Biochemist: This site mixes charged lysines, polar loops and exposed hydrophobic side chains, and a binder has to compensate for the water it displaces from the polar parts. The target is a thioesterase domain-containing protein from a marine sediment metagenome, and the binder is a nanobody.

Target: MEIEDYTEVHVRAEDVDFMSIVHFNEYLNYFDFGFVSITSKLNFNVFESVKNGIVFPVKKVEIEYANSAIFGDIIKVHSRLLKIGNTSMTFAHECYRKSDNVLLTKGVMVRLIMDMNTNKLIKITEFFKHLI

Starting nanobody: QVQLQESGGGLVQAGGSLRLSCAASGSVLSMFLTGWYRQAPGKQRELLASIFSNGVTKYADSVKDRFTISRDNAKNTVYLQINSLKPEDTAVYYCNSWIDTSGEDLEEYWGQGTQVTVSS

Structural biologist: Every structure and binding outcome here is predicted, not measured. Numbering runs sequentially along each chain, with no antibody scheme. Each step is compared with the reference, the best design so far.

Biochemist: The binder's I99, in CDR3, has no stable target contact. How would I99V change the interaction?

Structural biologist: The prediction is that it wouldn't. Valine makes no stable contact either, so the missing methyl group probably matters little. I99 stays.

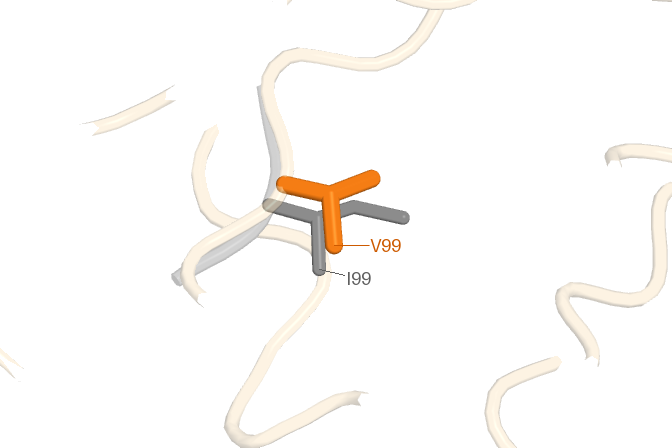
I99V, with the old side chain gray and the new one orange; target residues, blue in these close-ups, are too distant to appear. Here and below, any dashes link polar atoms that lie close in one sampled model; the text follows the consensus of the predictions, so the two can differ.

Biochemist: V56, in CDR2, also lacks a steady partner. Would V56N make binding worse or better?

Structural biologist: Neither, as modelled. The amide finds no lasting partner, and binder E107 loses its hydrogen bond to target N86 without evident cost. Valine stays.

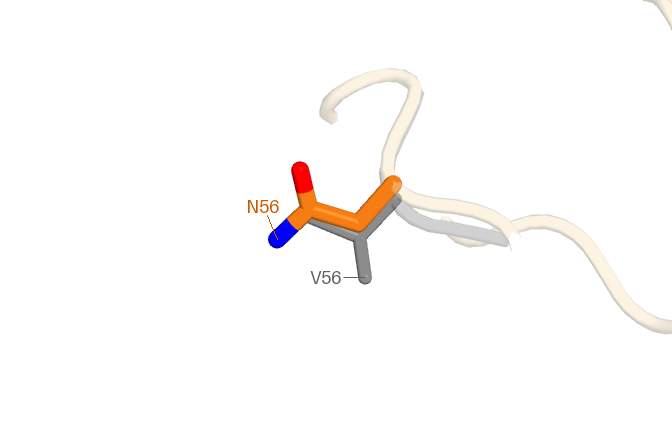
V56N, with no target residue near enough to draw.

Biochemist: Binder K58 grazes target M116 and N119. What is expected of K58S?

Structural biologist: Binding is expected to be comparable to the reference. Serine hydrogen-bonds to N119, perhaps offset by the loss of links from binder E107 and E108 to target N86 and K120. The change isn't kept.

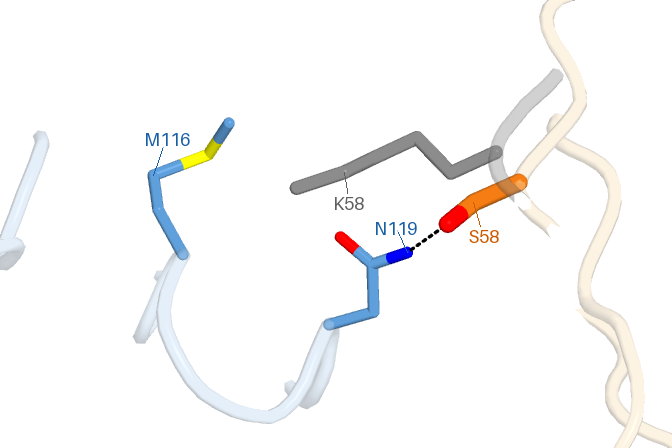
K58S beside target M116 and N119.

Biochemist: F52, in CDR2, rests against target M114. Does F52T give a better, worse or equivalent binder?

Structural biologist: A better one, by prediction, and it becomes the reference. Threonine still touches M114, now joined by binder F32. Target N119 gains a hydrogen bond from the binder's V56 backbone and packing from K58, although some CDR3 contacts go. Removing the bulky ring may let CDR2 settle against this loop.

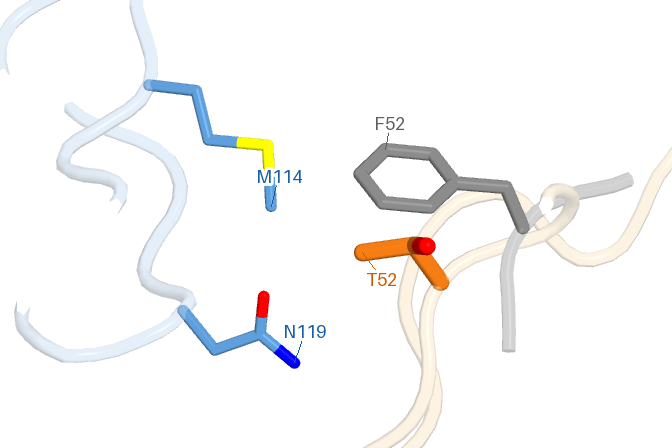
F52T beside target M114 and N119.

Biochemist: With that backbone bond from V56 to target N119 present, does V56G weaken or strengthen binding?

Structural biologist: It weakens predicted binding, so valine stays. Glycine has no stable contact, and binder F32 leaves target M114. Its flexibility may loosen CDR2, which the earlier asparagine, in a different background, need not have done.

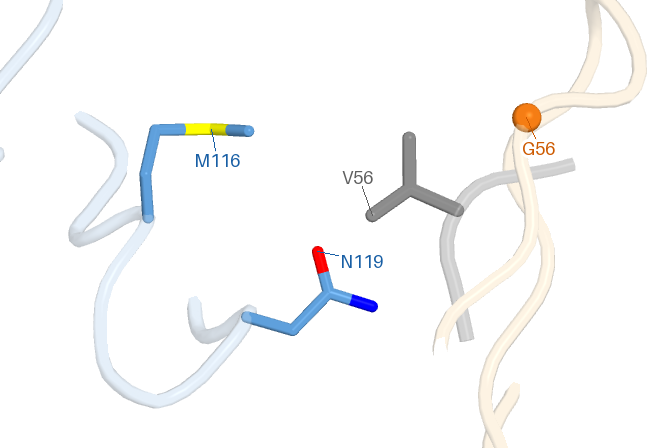
V56G beside target M116 and N119.

Biochemist: D105, in CDR3, lies against target G85 and N86, hydrogen-bonding to the backbone from N86 to S88 and to the T87 and S88 hydroxyls. Would binding suffer with D105E?

Structural biologist: No, it is predicted to improve, and the change is kept. Glutamate retains those contacts except the N86 packing and S88 backbone bond. The binder's G103 and E104 backbones gain bonds to target K59 and S88 respectively, and binder L106 meets K59, while F32 leaves target L121. The extra methylene may let neighbouring residues sit better while the carboxylate stays anchored.

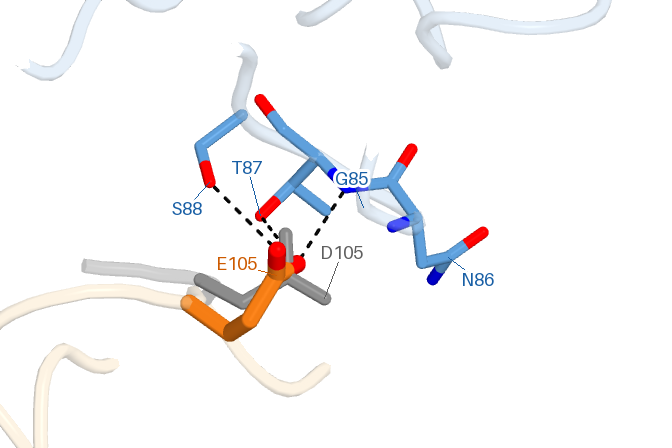
D105E with target G85, N86, T87 and S88.

Biochemist: Binder I51 only brushes target N119. How would I51V affect the interaction?

Structural biologist: It likely wouldn't, according to the prediction. Valine brushes N119 just as lightly, suggesting little depends on that contact. The reference stands.

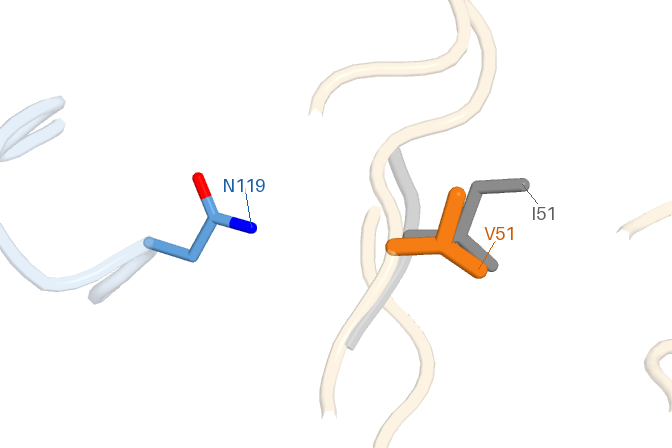
I51V near target N119.

Biochemist: L33, in CDR1, nestles against target M114, N119, K120 and L121. Would L33Q make binding worse or better?

Structural biologist: Far worse, as computed, so leucine stays. The variant cannot be placed reliably on the target, leaving its contacts unknown. Plausibly, a polar amide pays heavily for shedding water where leucine packed against nonpolar atoms.

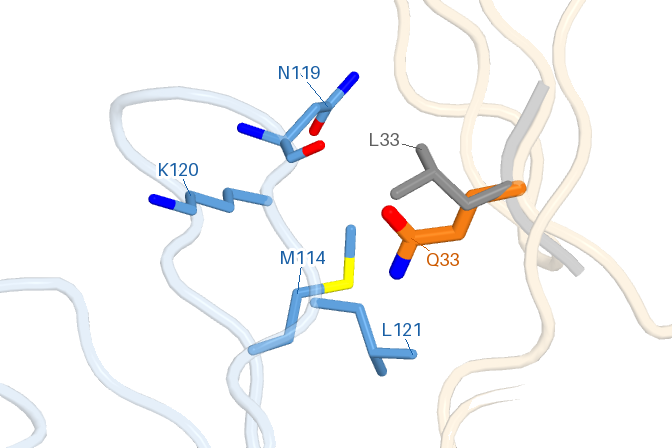
L33Q laid onto the earlier design's pose, with target M114, N119, K120 and L121.

Biochemist: W98, in CDR3, lies across target T87, L121 and K123. What is the expected outcome of W98F?

Structural biologist: Binding is expected to be impaired relative to the reference. Phenylalanine reaches only L121, so the larger indole seems necessary to span the patch. W98 stays.

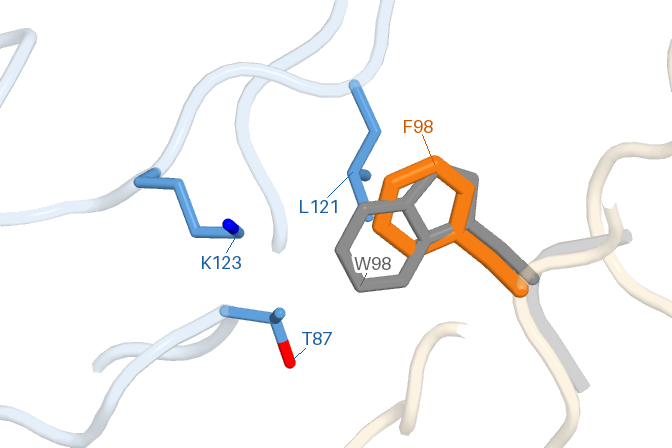
W98F with target T87, L121 and K123.

Biochemist: Binder E104 forms a salt bridge with target K83 and a backbone hydrogen bond to S88. Is E104D better, worse or equivalent?

Structural biologist: A better binder in the prediction, and the new reference. Aspartate keeps both interactions, adds a salt bridge with target K60 and touches V110. The shorter side chain apparently holds its charge within reach of both lysines.

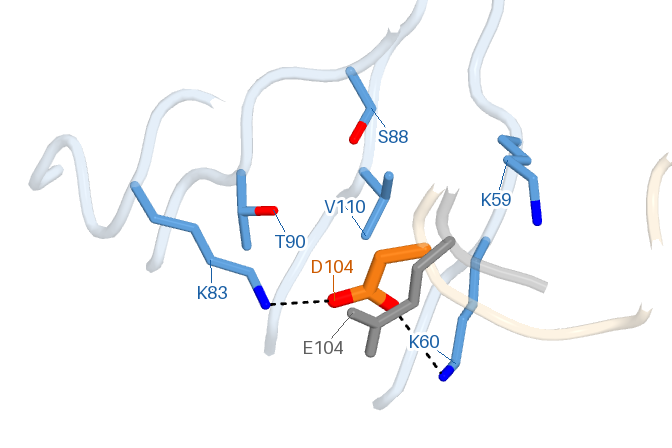
E104D among target K59, K60, K83, S88, T90 and V110.

Biochemist: Binder V56 now leans on target M116 besides bonding to N119. Does V56G weaken or strengthen binding in this setting?

Structural biologist: It weakens modelled binding and is dropped. The backbone bond survives this time, but the M116 contact goes. Lost packing and added flexibility could both contribute.

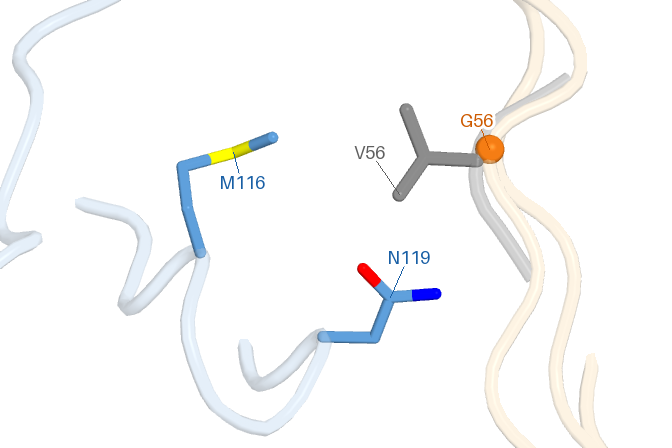
V56G with target M116 and N119.

Biochemist: Binder D100 sits against target K59 and forms a salt bridge with it. If D100E were made, would binding suffer?

Structural biologist: Yes, predicted binding suffers greatly, so D100 stays. Glutamate keeps both K59 interactions, but the binder shifts. Its V56 loses target M116 and N119, and its F32 trades M114 for K59. Despite new contacts, such as binder L47 with N119, accommodating the longer side chain seems to disturb the wider fit.

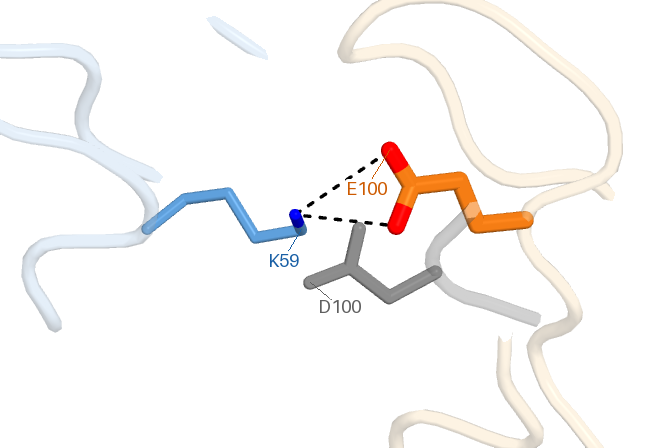
D100E beside target K59.

Biochemist: Binder E107 has no stable target contact at this point. What should we expect from E107D?

Structural biologist: Computed binding is comparable to the reference. Aspartate has no partner either and preserves the charge, which probably explains the indifference. E107 remains.

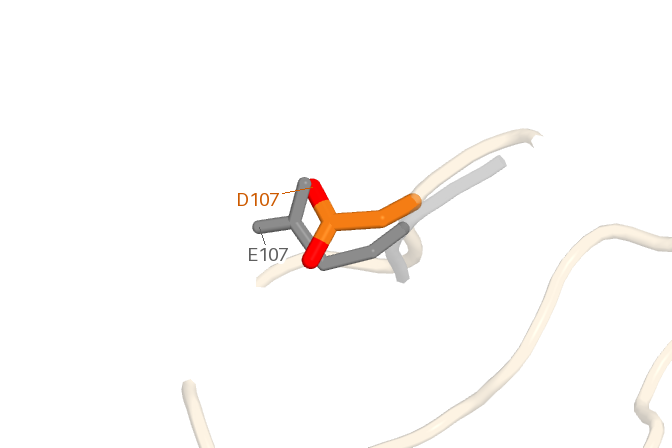
E107D, with no target residue close enough to show.

Biochemist: Binder E105 touches target G85 and hydrogen-bonds along N86, T87 and S88. Is E105S a better, worse or equivalent binder?

Structural biologist: A far worse one, by prediction, so glutamate stays. Serine makes no lasting contact, and the binder moves. Its G35 and Y37 gain bonds to target N119 and T118, but V56 and K58 lose N119, and W98 loses T87. A short, neutral side chain probably cannot replace a carboxylate that gathers the loop's hydrogen-bond donors.

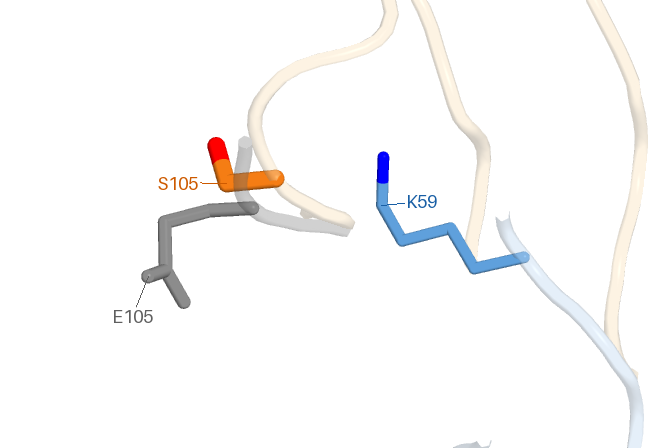
E105S, with the old binder laid onto the new pose and target K59 drawn.

Biochemist: Binder I51 still just grazes target N119. Does I51V weaken or strengthen binding in the current reference?

Structural biologist: Neither; predicted binding holds steady. Valine makes the same glancing contact, again suggesting a minor role at the interface. I51 stays.

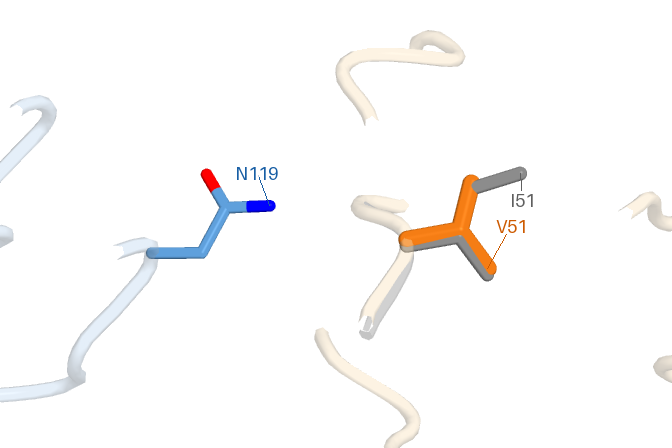
I51V beside target N119.

Biochemist: Which design is best overall?

Structural biologist: The one carrying F52T, E104D and D105E. It is predicted to bind far better than the start, with a confidently modelled interface.

Final nanobody: QVQLQESGGGLVQAGGSLRLSCAASGSVLSMFLTGWYRQAPGKQRELLASITSNGVTKYADSVKDRFTISRDNAKNTVYLQINSLKPEDTAVYYCNSWIDTSGDELEEYWGQGTQVTVSS

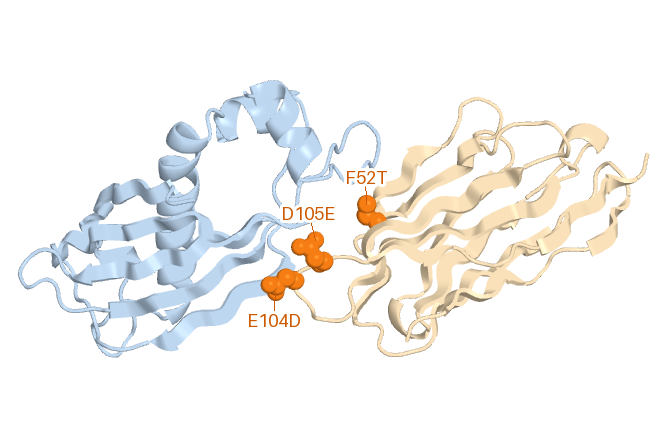
The final complex, with the target pale blue, the binder pale orange and the side chains changed by F52T, E104D and D105E as orange spheres.

Biochemist: So what does this target want from a binder?

Structural biologist: The predictions favor an acidic CDR3 with each side chain at a particular length: aspartate at 100 for target K59, aspartate at 104 for K60 and K83, and glutamate at 105 for the loop from G85 to S88.

They also favor hydrophobic packing: binder F32 on target L112 and M114, L33 against N119 and K120, V56 on M116, W98 across T87, L121 and K123, and L106 against L112 and L121. In CDR2, threonine is preferred to phenylalanine at 52, while S50, K58 and the V56 backbone engage target N119.

They argue against glutamine at binder position 33, glycine at 56, a smaller ring at 98, a longer acid at 100 and serine at 105. Conservative changes at 51, 99 and 107, which have little or no target contact, offer no predicted gain.